The target was the PTS EIIB type-1 domain-containing protein from Pasteurellaceae.

Target sequence: MFGLFKKTTKTESNETLPIDPADLLKALGGEGNIEQISSCITRLRAKLKDLSKVDSEALKTLGAAEVVNVSSGVQAIFGPLSADYAQALNKLLTKE

Starting minibinder: SAAEEERQIERPFDKYDVLVKNAMGEAGAKAIGAGKSDKEIDRAVMKAVNKLLRELVREIREVQAAHN

Predicted complex (target, then binder):
Amino acid sequence: MFGLFKKTTKTESNETLPIDPADLLKALGGEGNIEQISSCITRLRAKLKDLSKVDSEALKTLGAAEVVNVSSGVQAIFGPLSADYAQALNKLLTKE
Amino acid sequence: SAAEEERQIERPFDKYDVLVKNAMGEAGAKAIGAGKSDKEIDRAVMKAVNKLLRELVREIREVQAAHN
């Protein structure tokens, strides 16, 4: 979190996430299932095409405190890492 | 109903977005002022945050139970 000046004890300069973003993508039903990824400070917000493809237990294993189904998708309570996860997912989805 | 449940969970989410942001700022500033290392600052911040996230989960589950 306070590694903006590479103050971390290691050489990694960009976000070293606790999990592989590809695992998040898979748990959300794959890139074809995702309409939009955003975040708030408490949670990752995923607008999805088909909620039955979501693996809520995988999301909890990946660190979500709870996974909440809403009409348009899911909200996974990752806390402040949610923004980093959303950024990583969007990078995978855009390939740019 | 599911639509009513969804509306009711938005209030805890909105509430804790504010509480968590404020707690991160307070815990971070206190740890920085105490001369803590970057890792200790992160731990202090996450400790305060995790307490609030547990409260958020509890409130979400109460809403879900009320519609079950």

Every structure and outcome described here was computed, and none rests on a binding measurement.

## Design 1

Mutating the binder's Asp17 to Gln, Ile32 to Phe and Gln64 to Asp gave a design that scored far below the starting sequence, with no reliable pose. Asp17, on the first helix, had lain against the target's Ile41, hydrogen-bonded to Thr42 and its backbone, and formed a salt bridge with Arg43. Neutral Gln cannot keep that charge pairing. Ile32 had no steady contact and Gln64 only grazed the target's Val68, so Asp17 was the likeliest cause, though it was not isolated.

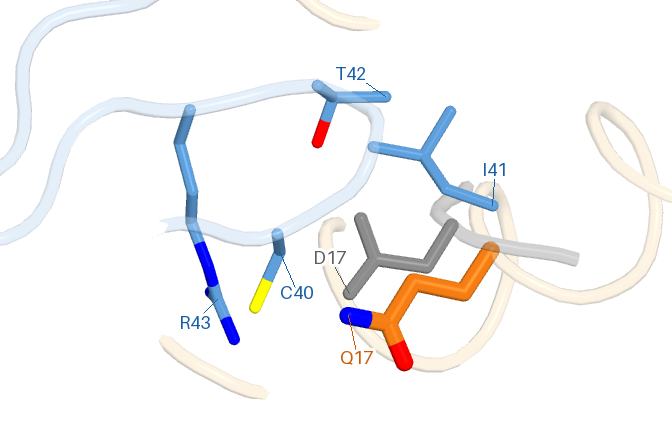
Asp17 to Gln beside target Cys40, Ile41, Thr42 and Arg43, with the old side chain gray, the new one orange and target residues blue. Dashes in these pictures mark polar contacts in a single prediction; the discussion ignores those that don't recur across predictions.

## Design 2

Lys21 to Ala scored about level with the parent sequence, still the starting design. The first-helix lysine had rested on the target's Ile41, which alanine hardly reached, and the binder's Met46 also lost contact with target Pro80. Neither contact seemed essential.

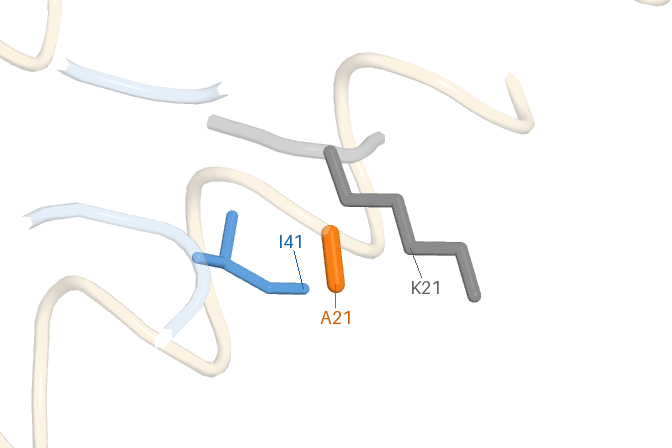
Lys21 to Ala beside target Ile41.

## Design 3

With His67 to Phe, the design was expected to be a stronger binder and became the parent sequence. Neither residue, at the end of the second helix, touched the target steadily, and Met46 again left target Pro80. The contacts did not explain the gain.

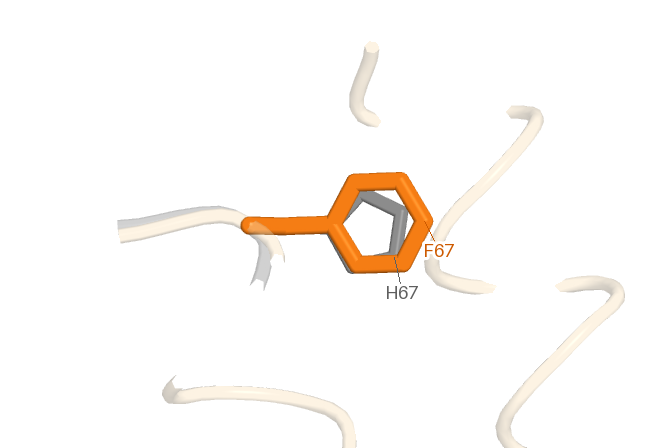
His67 to Phe, with no target residue close enough to draw.

## Design 4

Lys21 to Ala, now alongside Phe67, again left the score essentially unchanged. As before, the shorter side chain gave up most of its contact with the target's Ile41. Lys21 was retained.

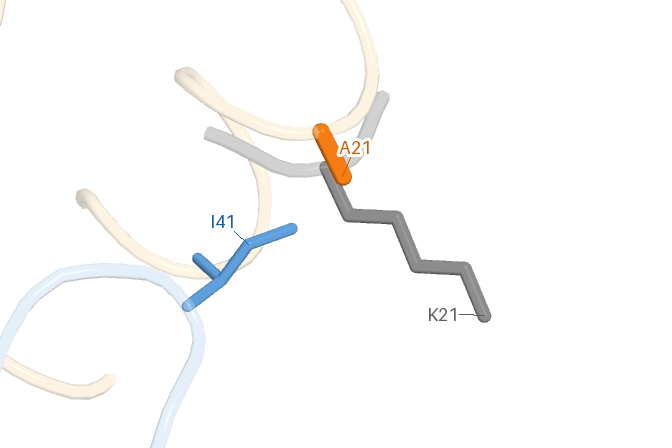
Lys21 to Ala next to target Ile41.

## Design 5

Lys39 to Arg scored on a par with the parent sequence and was not kept. This second-helix position stayed positively charged and had no steady target contact either way.

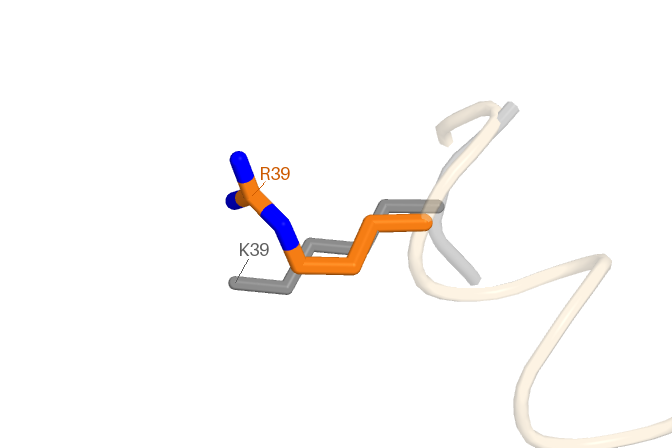
Lys39 to Arg, with no target residue within drawing range.

## Design 6

Phe13 to Met, Met24 to Val and Leu56 to Ala together were expected to make a much weaker binder, and no dependable pose emerged. On the first helix, Phe13 had packed against the target's Arg43, Val68, Gln75 and Ile77, and Met24 against Pro80. Leu56, on the second, had covered target Thr42 and Ile77. Each mutation removed hydrophobic bulk, probably leaving the interface underfilled, but their shares could not be separated.

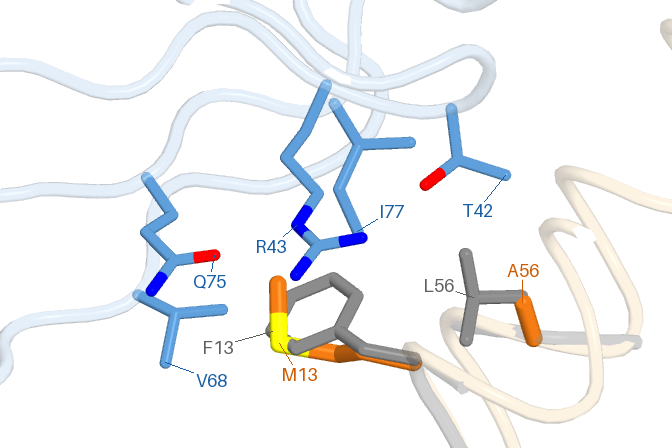
Phe13 to Met and Leu56 to Ala, overlaid on the parent pose with target Thr42, Arg43, Val68, Gln75 and Ile77.

## Design 7

Asp17 to Tyr alone scored far below the parent sequence. The complex could no longer be modelled with confidence. A large neutral ring presumably could not replace the compact carboxylate that linked the target's Thr42 and Arg43, which also fitted the result with Gln.

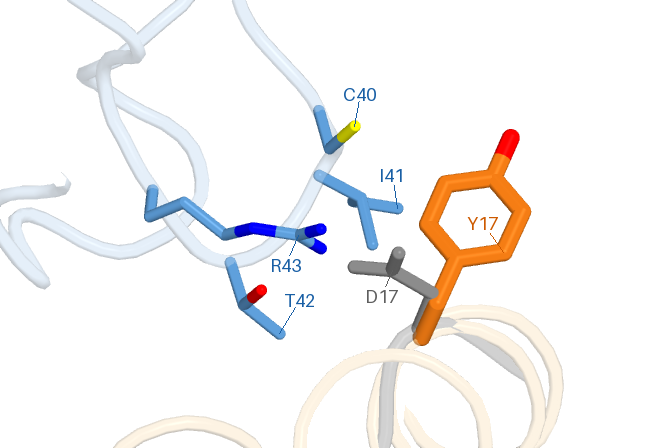
Asp17 to Tyr, overlaid on the parent pose with target Cys40, Ile41, Thr42 and Arg43.

## Design 8

The combination of Glu6 to Gln, Leu53 to His and Arg61 to Gln was expected to be a far weaker binder, with no convincing pose. Glu6, early in the first helix, had touched the target's Val70 and hydrogen-bonded to Ser71 and its backbone. On the second helix, Leu53 had sat against target Thr42 and Gly79, while Arg61 formed a salt bridge with Glu66. Either neutralizing the charges or putting a polar ring in place of leucine could have contributed.

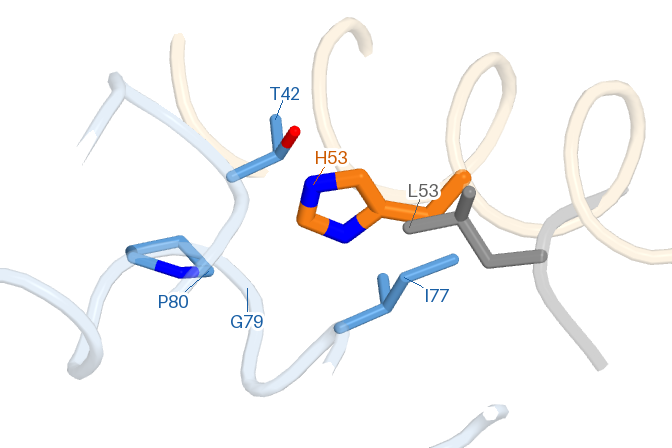
Leu53 to His among target Thr42, Ile77, Gly79 and Pro80.

## Design 9

Pro12 to Leu, Asp14 to Glu and Asp42 to Gly scored above the parent sequence, and all were carried forward. None of these binder positions contacted the target steadily before or after. The pose shifted, however: the binder's Glu10 gained a salt bridge with target Arg43, and its Ile60 settled against Val68. Removing a proline may have regularized the first helix, but no mutation could be credited individually.

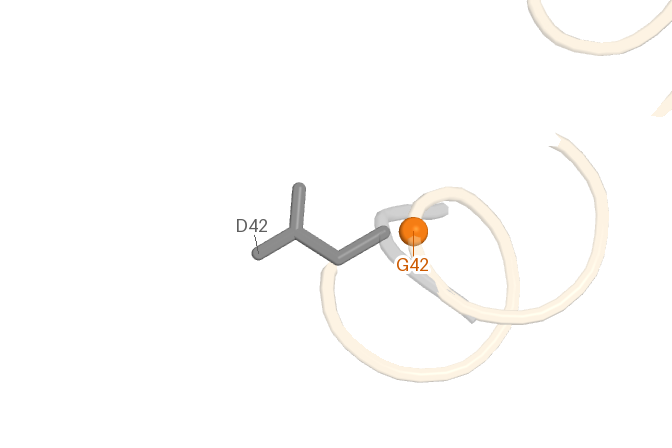
The binder's Asp42 to Gly, with no target residue near enough to show.

## Design 10

Lys39 to Arg, on the new parent sequence, made no appreciable difference to the score. Arginine now brushed the target's Glu12, which lysine had not steadily reached, but this was apparently too marginal to matter. Lys39 stayed.

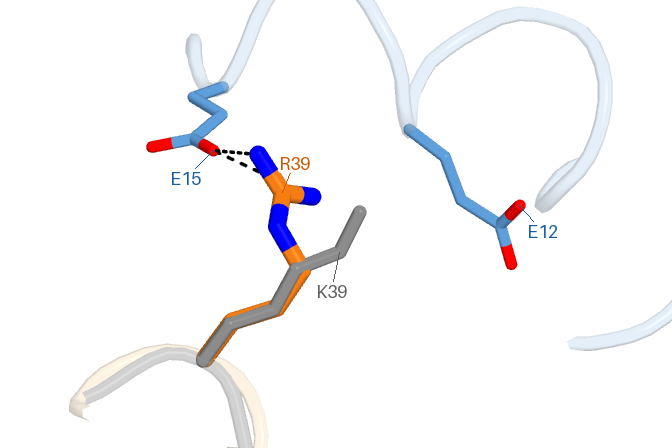
Lys39 to Arg near target Glu12 and Glu15, with the old binder overlaid on the new pose.

## Design 11

Ile9 to Trp, Asp17 to Ala and Leu53 to Lys scored far below the parent sequence and yielded no trustworthy pose. Ile9, on the first helix, had packed against the target's Val68, where tryptophan may have been too bulky. Alanine lacked the carboxylate that engaged target Thr42 and Arg43, and lysine brought a charge to the leucine's site at Thr42 and Gly79. Any of these might have sufficed.

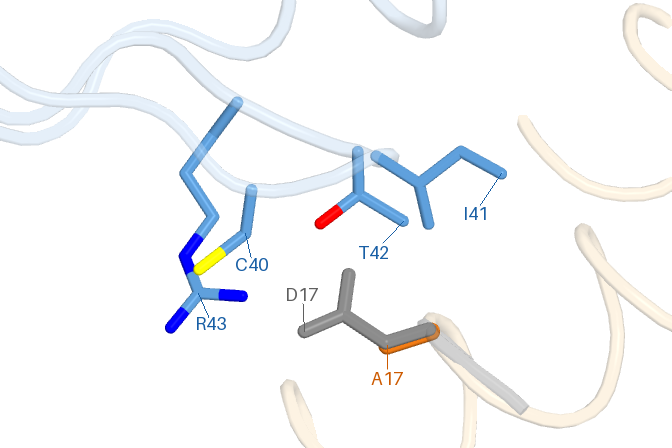
Asp17 to Ala, overlaid on the parent pose with target Cys40, Ile41, Thr42 and Arg43.

## Design 12

For Lys30 to Arg, predicted binding was about the same, and the parent sequence stood. Neither basic side chain at this first-helix position made lasting contact with the target.

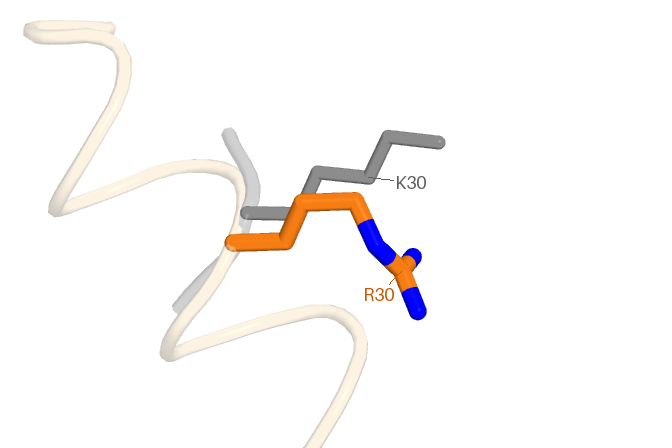
Lys30 to Arg, with no target residue close enough to draw.

## Design 13

Lys47 to Arg scored neither clearly above nor below the parent sequence and was set aside. The mutation conserved the charge at a second-helix position that did not engage the target.

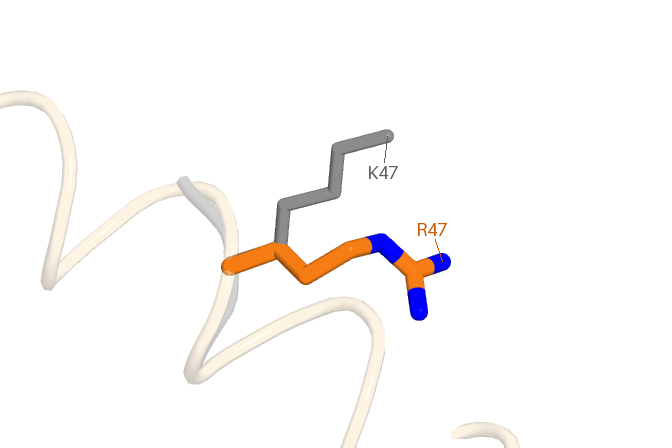
Lys47 to Arg, with no target residue within drawing range.

## Design 14

A design carrying Leu53 to Gln, Val57 to Asn and Ile60 to Asn was expected to be a much weaker binder, and its placement was uncertain. These residues had formed a hydrophobic stripe along the second helix, with Leu53 on the target's Thr42 and Gly79, Val57 on Ala65 and Glu66, and Ile60 on Val68. Amides are costly to bury without hydrogen-bond partners, which plausibly explained the combined loss.

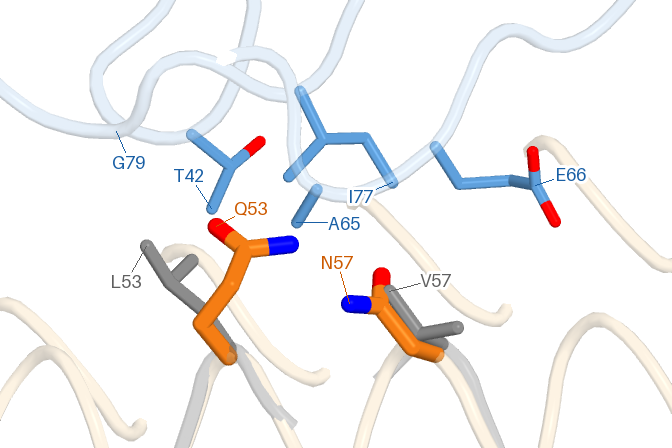
Leu53 to Gln and Val57 to Asn, overlaid on the parent pose with target Thr42, Ala65, Glu66, Ile77 and Gly79.

## Design 15

Glu6 to Asn, Phe13 to Gln and Arg61 to Asn put the score far below that of the parent sequence, without a credible pose. The shorter asparagines were poorly suited to keep the hydrogen bonds to target Ser71 and the salt bridge with Glu66. Glutamine offered no aromatic face to the patch around target Val68 and Ile77. Which change mattered most remained unresolved.

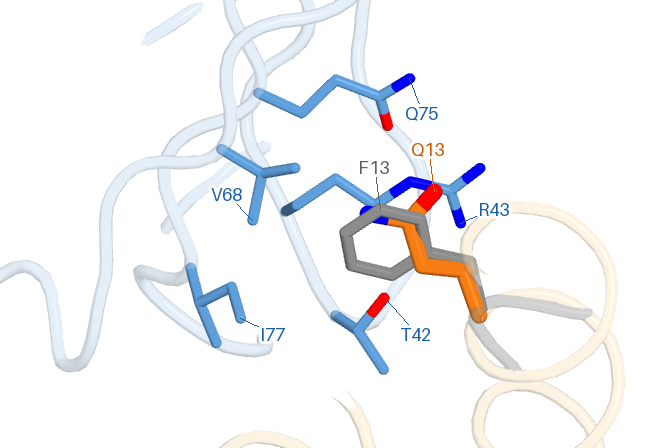
Phe13 to Gln, overlaid on the parent pose with target Thr42, Arg43, Val68, Gln75 and Ile77.

## Design 16

With Glu6 to Met, Phe13 to Trp and Leu53 to Met, a far weaker binder was expected, and no pose was well supported. Methionine could not reproduce the glutamate's hydrogen bonds to target Ser71. The other mutations stayed hydrophobic but changed the shapes presented to the target's Val68 and Ile77 and to Thr42 and Gly79. Fit may therefore have mattered, although the change at Glu6 confounded that reading.

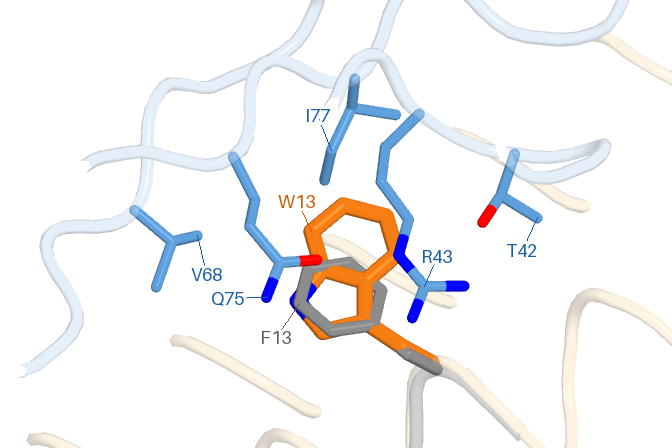
Phe13 to Trp, overlaid on the parent pose with target Thr42, Arg43, Val68, Gln75 and Ile77.

## Design 17

Gly33 to Ala scored much like the parent sequence and was not adopted. Alanine generally favors helices, but here, at a first-helix position with no steady target contact, it brought no evident benefit.

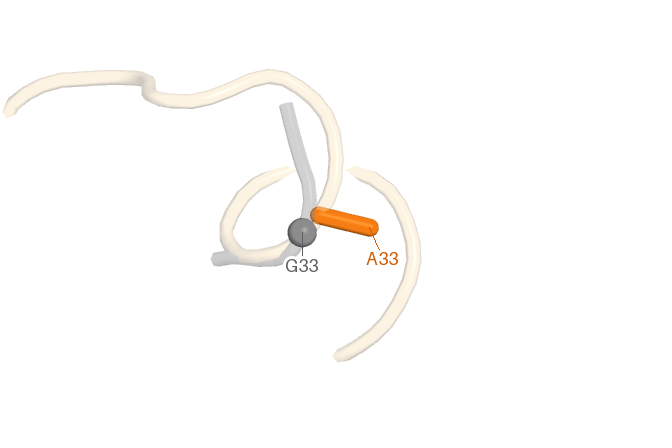
Gly33 to Ala, with no target residue near enough to show.

## Design 18

Leu53 to Phe, on its own, scored far below the parent sequence and left no reliable pose. Leucine had fitted against the target's Thr42 and Gly79, where a rigid ring probably lacked room. Together with the polar and methionine substitutions, all made in combination, this suggested a site that needed leucine's shape as well as its hydrophobicity.

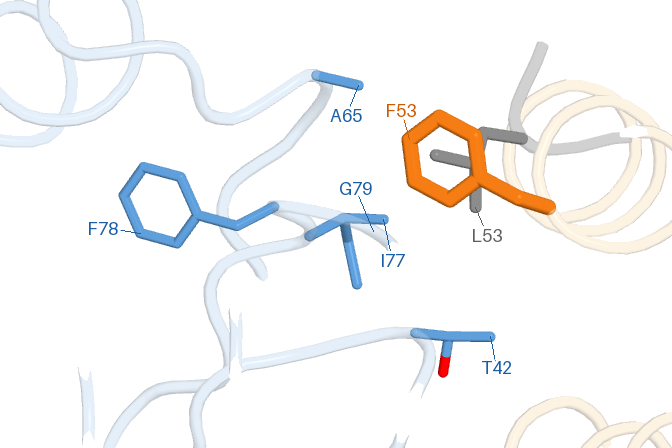
Leu53 to Phe among target Thr42, Ala65, Ile77, Phe78 and Gly79.

## What the predictions favored

Design 9 was the best overall and scored far above the start, with a confidently modelled interface. It carried Pro12 to Leu, Asp14 to Glu, Asp42 to Gly and His67 to Phe.

Final sequence: SAAEEERQIERLFEKYDVLVKNAMGEAGAKAIGAGKSDKEIGRAVMKAVNKLLRELVREIREVQAAFN

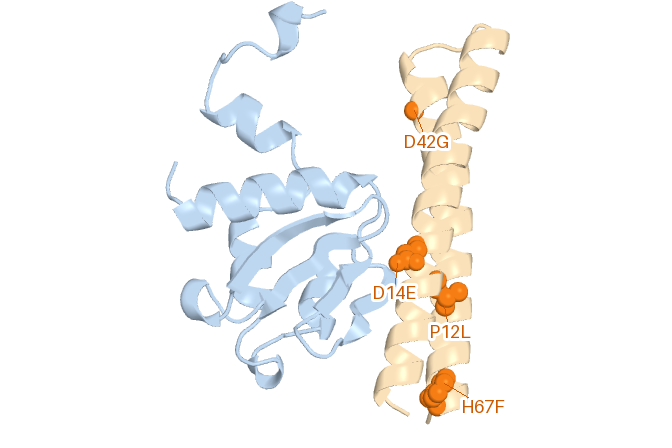
The final complex, with the target pale blue, the binder pale orange and side chains that differ from the start as orange spheres.

The predictions favored a small acidic residue at binder position 17, facing the target's Thr42 and Arg43, and leucine at 53, against Thr42 and Gly79. Only at these positions was a large loss traced to a single mutation.

Evidence for the rest came from combined mutations or modelled contacts alone. It favored Phe13 over the target's Val68 and Ile77, supported by aliphatic Ile9, Leu56, Val57 and Ile60, with Val20, Met24 and Val49 covering the region of target Ile41 and Pro80. The polar pairings were binder Glu6 with target Ser71, Glu10 with Arg43, and Arg61 with Glu66.

The changes to avoid were removing the charge at position 17, placing an aromatic ring at 53, and shrinking the hydrophobic face or making it polar. Lys21 appeared dispensable, and conservative mutations away from the interface did little. The predicted gains came from positions that made no steady contact, with the main interface residues left intact.